User: The target is a DUF2383 domain-containing protein from Flavobacteriaceae, and the binder is a 66-residue minibinder.
Target sequence: MNKDIKEIENRLNDIIQKNEDAIKGYEKAADNTKEAGLKMYFNNKARERRTFLVELKAATPALETRDKIDGSTAGALHRTWMDVKAFFSGDDAEAMLEEAIRGDKAAIEEYNEILADTHVPPSVASIIRAQRDSLKQDLAQNRTLEDLR
Starting binder, the first parent sequence: MTRAEYFDRVLDAFARLMRARRRVERERRARGSASPEDLARLRAASRRFIHAFFRPYFDARDEDRR

Here is the predicted structure of the unmutated complex.
Amino acid sequence: MNKDIKEIENRLNDIIQKNEDAIKGYEKAADNTKEAGLKMYFNNKARERRTFLVELKAATPALETRDKIDGSTAGALHRTWMDVKAFFSGDDAEAMLEEAIRGDKAAIEEYNEILADTHVPPSVASIIRAQRDSLKQDLAQNRTLEDLR
Amino acid sequence: MTRAEYFDRVLDAFARLMRARRRVERERRARGSASPEDLARLRAASRRFIHAFFRPYFDARDEDRR
Repeated sequence: MNKDIKEIENRLNDIIQKNEDAIKGYEKAADNTKEAGLKMYFNNKARERRTFLVELKAATPALETRDKIDGSTAGALHRTWMDVKAFFSGDDAEAMLEEAIRGDKAAIEEYNEILADTHVPPSVASIIRAQRDSLKQDLAQNRTLEDLR
Repeated sequence: MTRAEYFDRVLDAFARLMRARRRVERERRARGSASPEDLARLRAASRRFIHAFFRPYFDARDEDRR
């Protein structure tokens, strides 16, 4: 039915938008991390999410993306961020990793929800399942700040 | 979370972080070291700032939209 298809498109749009936000989050974490191992970890996470989005967008070409933070708000906050960036410390690295892990767990839950829907096309489900399994594997490795030093 | 709420939360958390840092700096200048309590407050302020800053990037829930 058309309603079922629109619901799936809306949920896929939400997934795309949240992944674009996560990519920005990983990149900001990498930029503000001084330890090479953790910086590489965050950059690799951003790359993995970009690969997922490329595949998902190719399977769903009609979907639109949305930013949560508009340009005018980001512009004003950008000037503040230039000053704030100078005050990041080593303790920030652990907190940034904790925030990223929280986001990965939330993504797994979201992917499980959409994968339970029988209206999701098999090709799209395969892409989402592969990403969910990748996130599960990463979390299962029990990564800590010491593991990434 | 709305853009205005995000901006307010981050700037507030940043202001509190800066106050905690200045307090520790004053103690070090005056006495050569900072109290464990003020160092703990500084760590907590830093964690709150990081949480506020990164929340919209890693928050998968729509509870922030009202």
The structures are computed, and every binding effect here is read from a structure prediction model's scoring of the interface, not measured. Take the mutation H51->Y first. Is the mutant likely to gain or lose affinity for the target?

Advisor: H51 sits on the binder's helix 2. The model finds no settled pose for the parent sequence, so I can't name a target residue that H51 touches. The mutant is likely to lose affinity, so H51 stays. Y51 has no reliable contacts either. Tyrosine is bulkier than histidine, but nothing in the model shows why that would hurt.

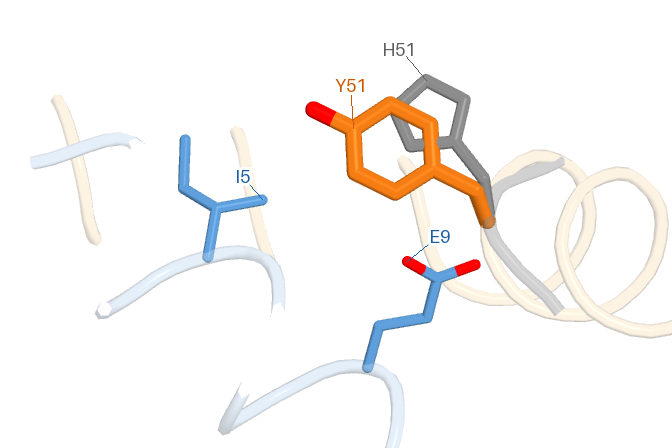
Close-up of H51->Y, with the old binder laid onto the new pose: old side chain gray, new one orange, target residues I5 and E9 blue. Throughout, dashed lines are the polar contacts of just the one model drawn; the text follows the consensus of the predictions, so the two can differ.

User: What about F58->L, near the end of the same helix? Does it improve or worsen binding?

Advisor: F58 has no dependable contact in the parent sequence. The mutation worsens predicted binding, and F58 is kept. L58 has no trustworthy placement. Leucine is still hydrophobic but lacks the aromatic ring, so losing the ring may matter here; that is only an inference.

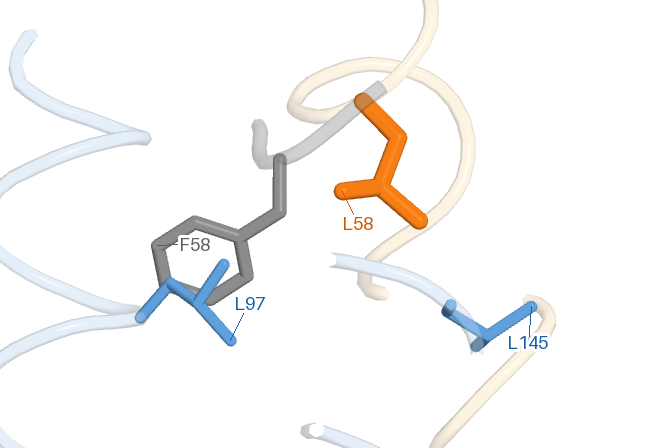
Close-up of F58->L, with the old binder laid onto the new pose and target residues L97 and L145 drawn.

User: Now assume F49->T + I50->L, two neighbors on helix 2. Is binding predicted to drop?

Advisor: Neither F49 nor I50 has a settled partner beforehand. Yes, binding is predicted to drop, and the parent sequence stands. The new side chains have no clear contacts. I50->L keeps a hydrophobic side chain of similar size, while F49->T gives up a large ring, so the threonine is the likelier problem. The pair can't prove it.

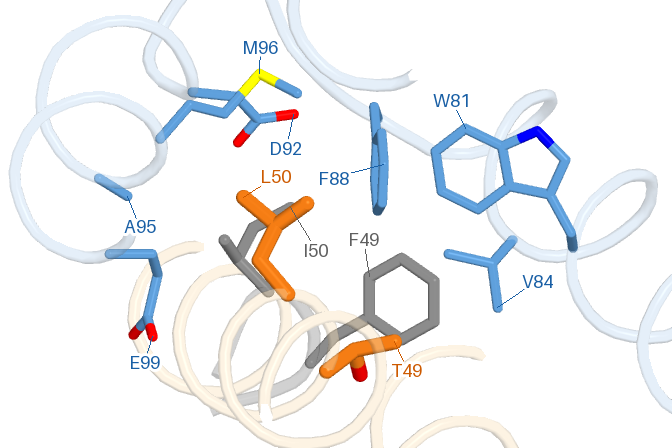
Close-up of F49->T + I50->L, with target residues including W81, V84, F88, D92 and M96.

User: Back to position 58, this time with F58->Q. Gain or loss of affinity?

Advisor: The parent is unchanged, so F58 still has no defined contact. The mutant is likely to lose affinity and is dropped. Q58 isn't placed reliably. Glutamine swaps a greasy ring for a polar side chain, and since leucine also did worse here, this parent seems to prefer phenylalanine at 58.

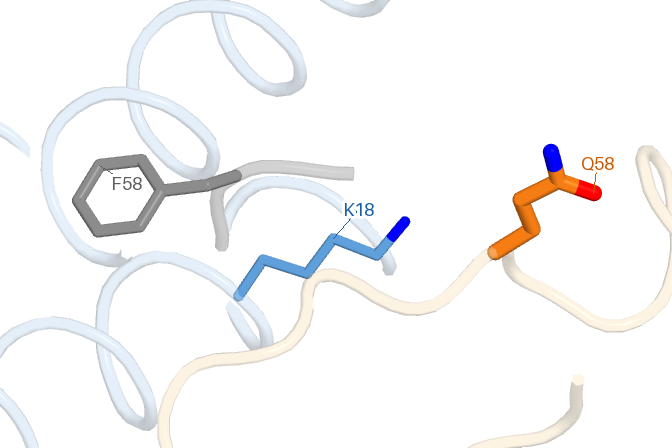
Close-up of F58->Q, with the old binder laid onto the new pose and target residue K18 drawn.

User: Does F53->A, in the middle of helix 2, improve or worsen binding?

Advisor: F53 has no assignable contact in the parent sequence. The mutation worsens predicted binding, so F53 remains. A53 gains nothing visible. Alanine removes almost all of the side chain, and the lost hydrophobic bulk is a plausible cause.

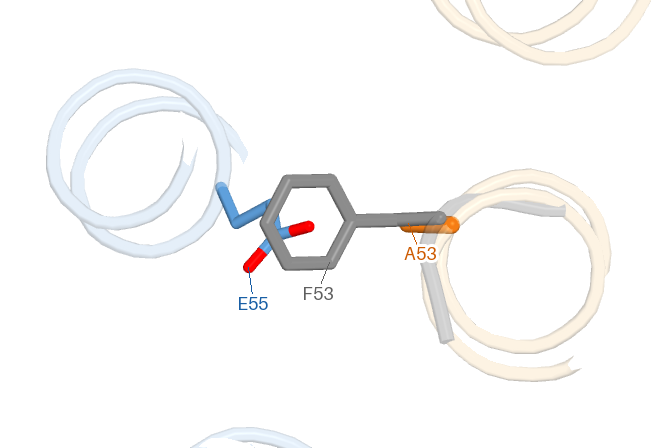
Close-up of F53->A, with the old binder laid onto the new pose and target residue E55 drawn.

User: Assume A60->Q, in the loop after helix 2. Is binding predicted to drop?

Advisor: A60 has no defined partner to lose. No, binding is predicted to stay about level, and the parent sequence is kept. Q60 does now rest against the target's K18. One polar contact at the edge of a loop may simply be worth little.

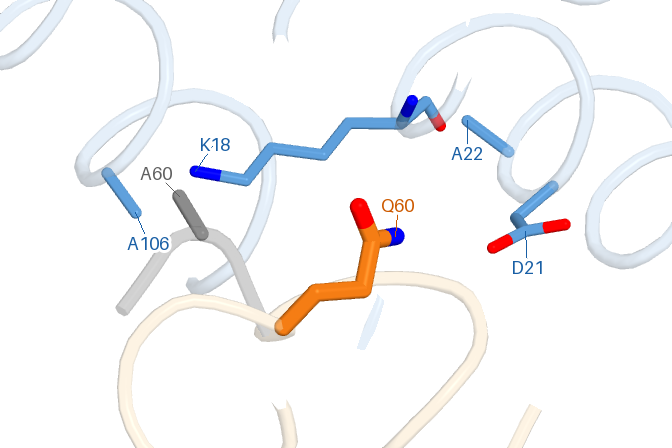
Close-up of A60->Q, with target residues K18, D21, A22 and A106.

User: R47->Y, near the start of helix 2: likely to gain or lose affinity?

Advisor: R47 has no settled contact in the parent sequence. The mutant is likely to lose affinity, so the arginine stays. Y47 isn't reliably placed. The mutation trades a positive charge for an aromatic ring, and the missing charge may be the cost, though no contact confirms it.

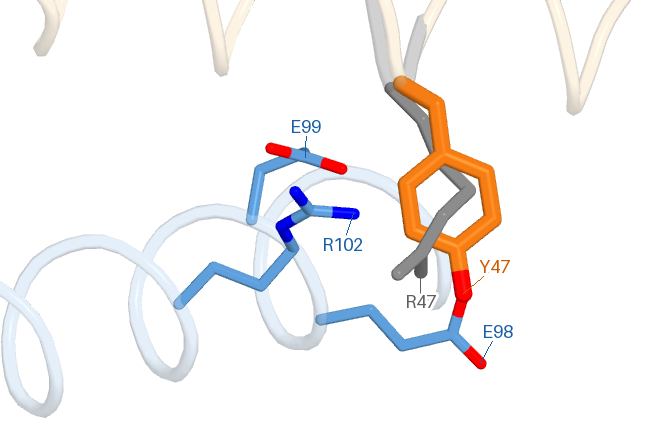
Close-up of R47->Y, with the old binder laid onto the new pose and target residues E98, E99 and R102 drawn.

User: Next, Y57->S + A60->M, one at the end of helix 2 and one in the loop. Better or worse binding?

Advisor: Neither Y57 nor A60 has a dependable contact beforehand. The pair worsens predicted binding and isn't carried forward. S57 and M60 have no clear partners. Serine gives up tyrosine's ring and methionine adds bulk in the loop; either could be responsible, and the pair doesn't separate them.

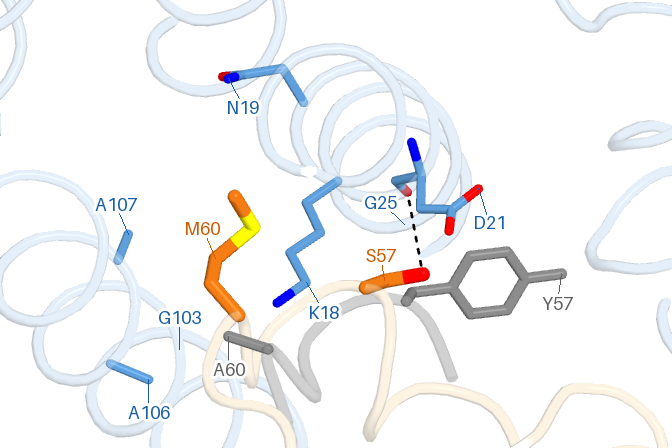
Close-up of Y57->S + A60->M, with target residues including K18, D21, G25 and G103.

User: Assume F53->W, which keeps an aromatic ring at 53. Does predicted binding drop?

Advisor: F53 is still without a defined contact in this parent. Yes, binding is predicted to drop, and F53 is retained. W53 finds no settled place. Alanine is smaller and tryptophan larger, and both do worse, so a side chain of phenylalanine's size may suit this position best.

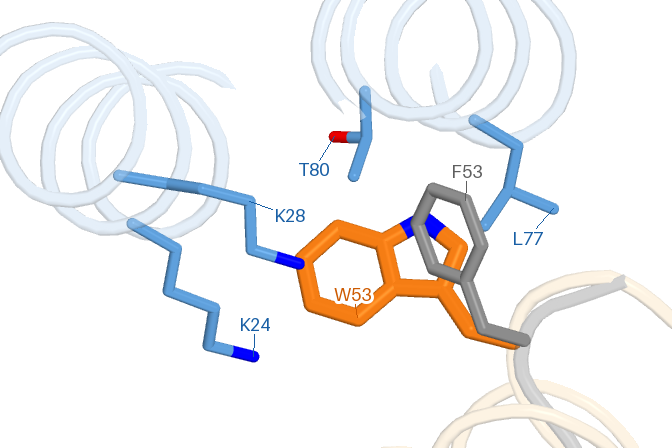
Close-up of F53->W, with the old binder laid onto the new pose and target residues K24, K28, L77 and T80 drawn.

User: F49->H + A60->R: gain or loss of affinity?

Advisor: The model pins down no contact for F49 or A60 in the parent sequence. The mutant is likely to lose affinity and is set aside. Neither H49 nor R60 gains a clear partner. Histidine is smaller and more polar than phenylalanine, which may hurt, but the arginine arrives with it and could share the blame.

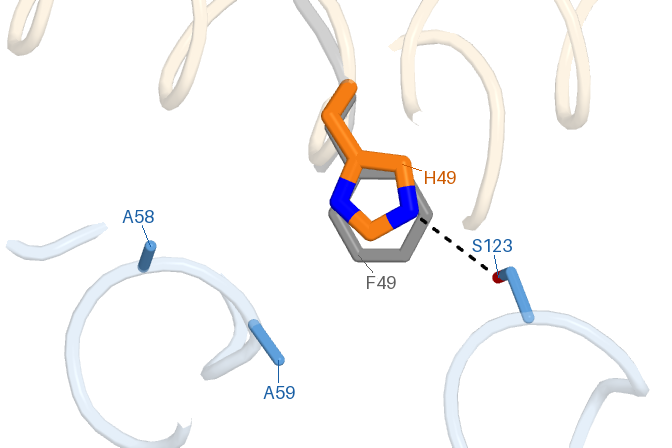
Close-up of F49->H + A60->R, with the old binder laid onto the new pose and target residues A58, A59 and S123 drawn.

User: And I50->N + Y57->K, both on helix 2. Does this improve or worsen binding?

Advisor: I50 and Y57 both start without settled contacts. The pair worsens predicted binding, so the parent sequence holds. N50 and K57 have no reliable placement. Both mutations replace a largely hydrophobic side chain with a more polar or charged one, a plausible reason for the loss, but their shares can't be told apart.

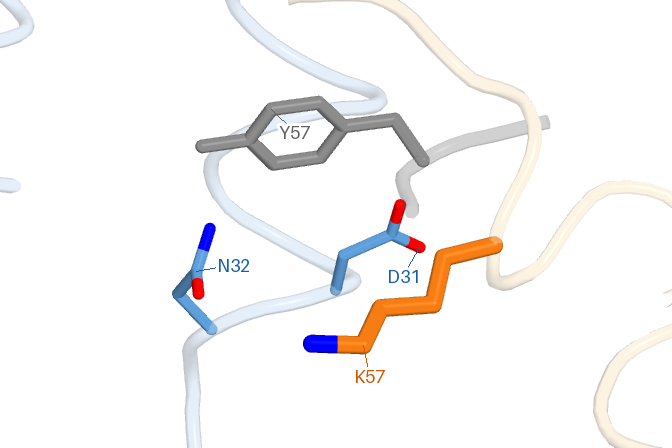
Close-up of I50->N + Y57->K, with the old binder laid onto the new pose and target residues D31 and N32 drawn around K57.

User: Assume F49->W alone. Is binding predicted to drop?

Advisor: F49 has no contact the model is sure of. Yes, it's predicted to drop, and F49 stays. W49 isn't confidently placed. Tryptophan is aromatic too, so an aromatic ring alone doesn't seem to be enough at 49; the extra size may be what hurts.

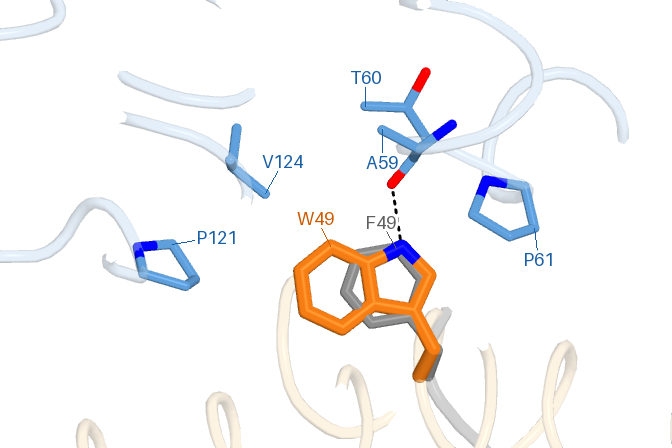
Close-up of F49->W, with the old binder laid onto the new pose and target residues including P61, P121 and V124 drawn.

User: Over to helix 1, with F7->E + R16->A. Is this mutant likely to gain or lose affinity?

Advisor: F7 and R16 have no defined contacts in the parent sequence. The mutant is likely to gain affinity, and it becomes the new parent sequence. The new contacts are thin: E7 only grazes the target's A76, and A16 has no lasting contact. They don't explain the gain, and neither mutation can claim it alone.

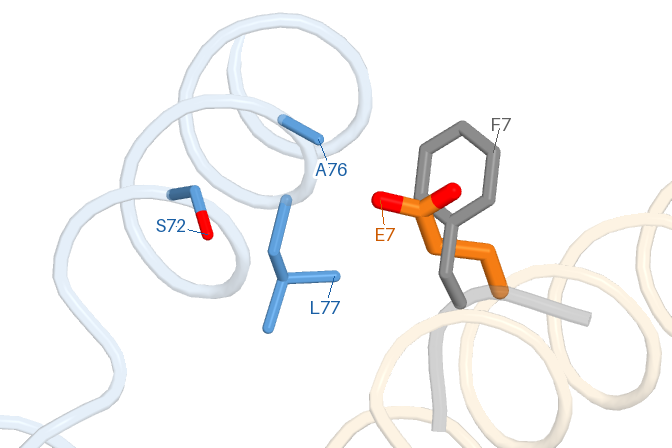
Close-up of F7->E, with target residues S72, A76 and L77.

User: On that new parent, take F14->E + P56->F, one on each helix. Better or worse?

Advisor: F14 packs against the target's V84 and F87, while P56 lies only loosely near D21 and K68. The pair improves predicted binding by a large margin and is carried forward. E14 still packs on V84, and F56 now packs on L77. The whole pose shifts as well: R3 forms a salt bridge with D21, V10 reaches L77 and F49 reaches W81, while M18 leaves F87, R47 loses its salt bridge with E94 and F54 leaves G25. F56's added hydrophobic surface is a plausible contributor, but the mutations came together and neither is proven to be the cause.

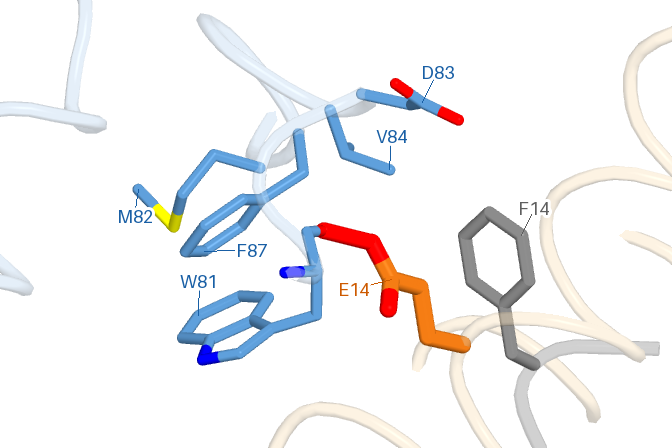
Close-up of F14->E, with target residues W81, M82, D83, V84 and F87.

User: Assume D8->E, on helix 1 of this parent. Does predicted binding drop?

Advisor: D8 has no steady contact with the target. No, binding is predicted to stay about level, and D8 is kept. E8 has no steady contact either, though V10 no longer packs on L77. Aspartate and glutamate carry the same charge, which fits a small effect.

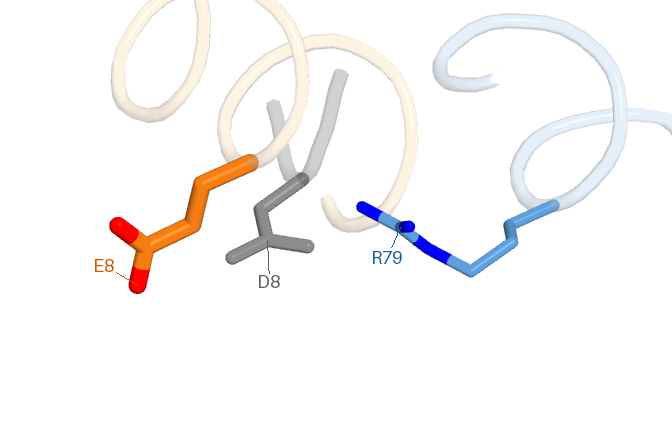
Close-up of D8->E, with target residue R79.

User: Now R3->W + D8->E. Gain or loss of affinity?

Advisor: R3 holds a salt bridge with the target's D21, and D8 touches nothing steadily. The mutant is likely to lose affinity, so the parent sequence stays. W3 only brushes T73, and E8 is still idle. D8->E alone is about neutral, so R3->W is the likelier culprit: tryptophan has no charge with which to pair with D21.

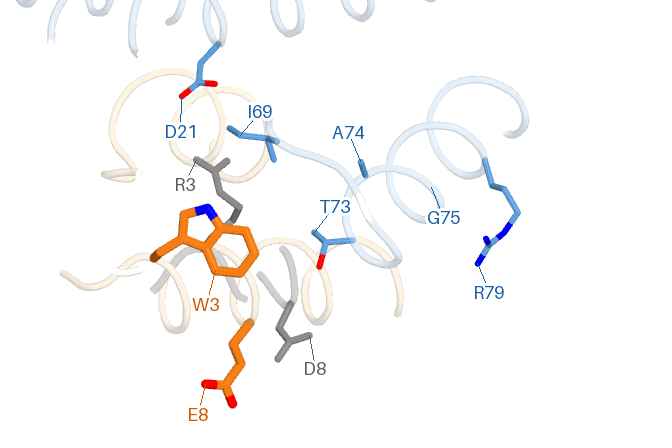
Close-up of R3->W + D8->E, with target residues including D21, I69, T73 and R79.

User: Does R55->L, on helix 2, improve or worsen binding?

Advisor: R55 sits close to the target's R102, and both are positively charged. Neither; it looks neutral, and R55 is kept. L55 makes no steady contact. The mutation removes a likely repulsion but puts nothing in its place, which may be why little changes.

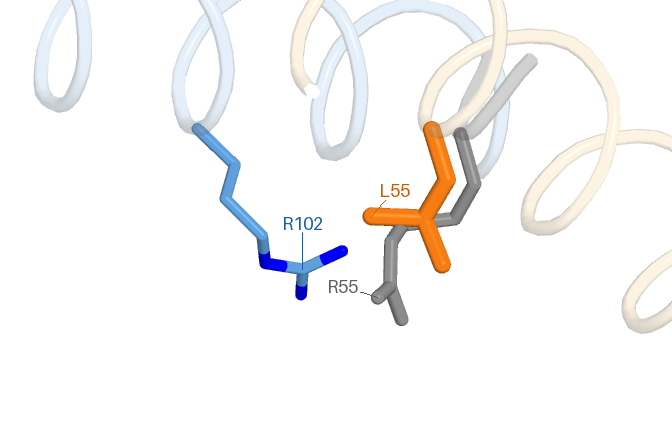
Close-up of R55->L, with target residue R102.

User: Assume F58->L again, this time on the current parent. Is binding predicted to drop?

Advisor: F58 now packs on the target's A22, Y26 and G103, and its backbone hydrogen-bonds to K18. No, binding is predicted to rise, and L58 is carried forward. L58 keeps A22 and Y26. Nearby, F54 picks up Y26 and A29 but leaves A100, and Y57 picks up K28. The smaller leucine may let its neighbors pack better. The same mutation did worse in the starting sequence, which had no settled pose, so its effect depends on context.

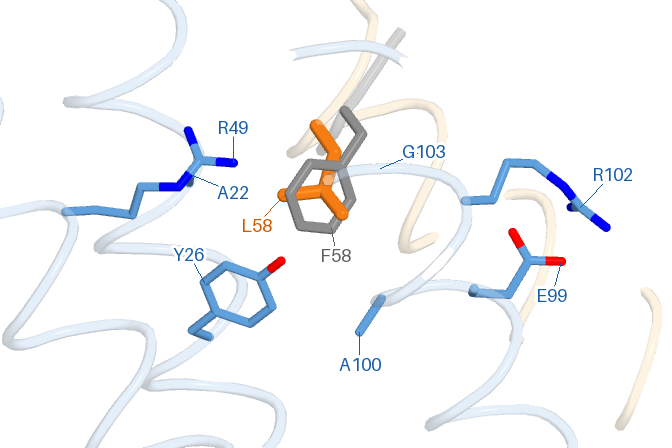
Close-up of F58->L, with target residues including A22, Y26, E99 and G103.

User: Which sequence comes out best, and what does this target want from a binder?

Advisor: The best prediction combines F7->E, R16->A, F14->E, P56->F and F58->L. It is far ahead of the starting sequence and has a confident predicted interface.
Final binder: MTRAEYEDRVLDAEAALMRARRRVERERRARGSASPEDLARLRAASRRFIHAFFRFYLDARDEDRR

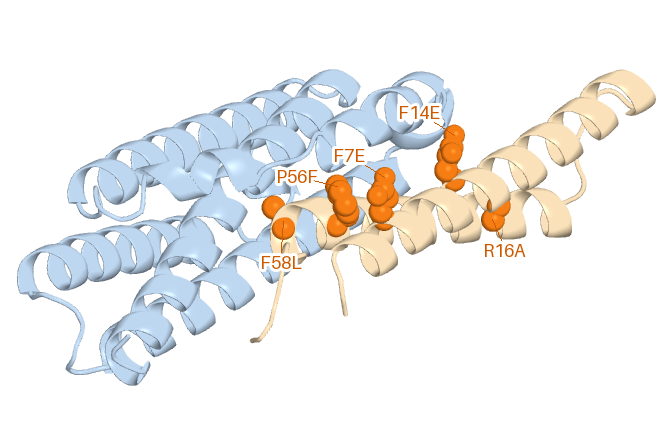
The whole final complex, with the target pale blue, the binder pale orange and the side chains that differ from the start shown as orange spheres.

The predictions favor a hydrophobic face on helix 2. F49 packs on the target's T80, W81 and F87; I50 on F87, D92, A95 and M96; F53 on G25, K28 and W81; and F54 on Y26, A29, F42, M96 and E99. F56 covers T73, A74 and L77, Y57 lies over K24, G25 and K28, and L58 covers A22 and Y26. On helix 1, V10 adds a contact with L77.

Keep phenylalanine at 49 and 53: tryptophan does worse at both, as does alanine at 53. Position 58 wants a hydrophobic side chain, with leucine favored once the pose is settled. I50 and Y57 also look worth keeping, though they were changed only in pairs. Most of these tests were made before the model had a settled pose, so they are weaker evidence than the final contacts.

Around that face, the predictions favor polar side chains matched to the target's. R3 pairs with D21, and R61 with D14 and E110. H51 hydrogen-bonds to E99, S46 to D92 and D62 to Q17, while R21 hydrogen-bonds to the backbone of D83. Replacing H51 with tyrosine, or R3 with tryptophan alongside the near-neutral D8->E, is predicted to weaken binding.

Avoid trimming or oversizing the central phenylalanines, and avoid giving up the charge at R3. Positions 8 and 55 tolerate the single changes tried, as does 60 with glutamine. The changes at 7 and 16, and those at 14 and 56, helped as pairs, so their separate worth is unknown. E14 even sits near the like-charged D83, which makes it a reasonable position to test alone.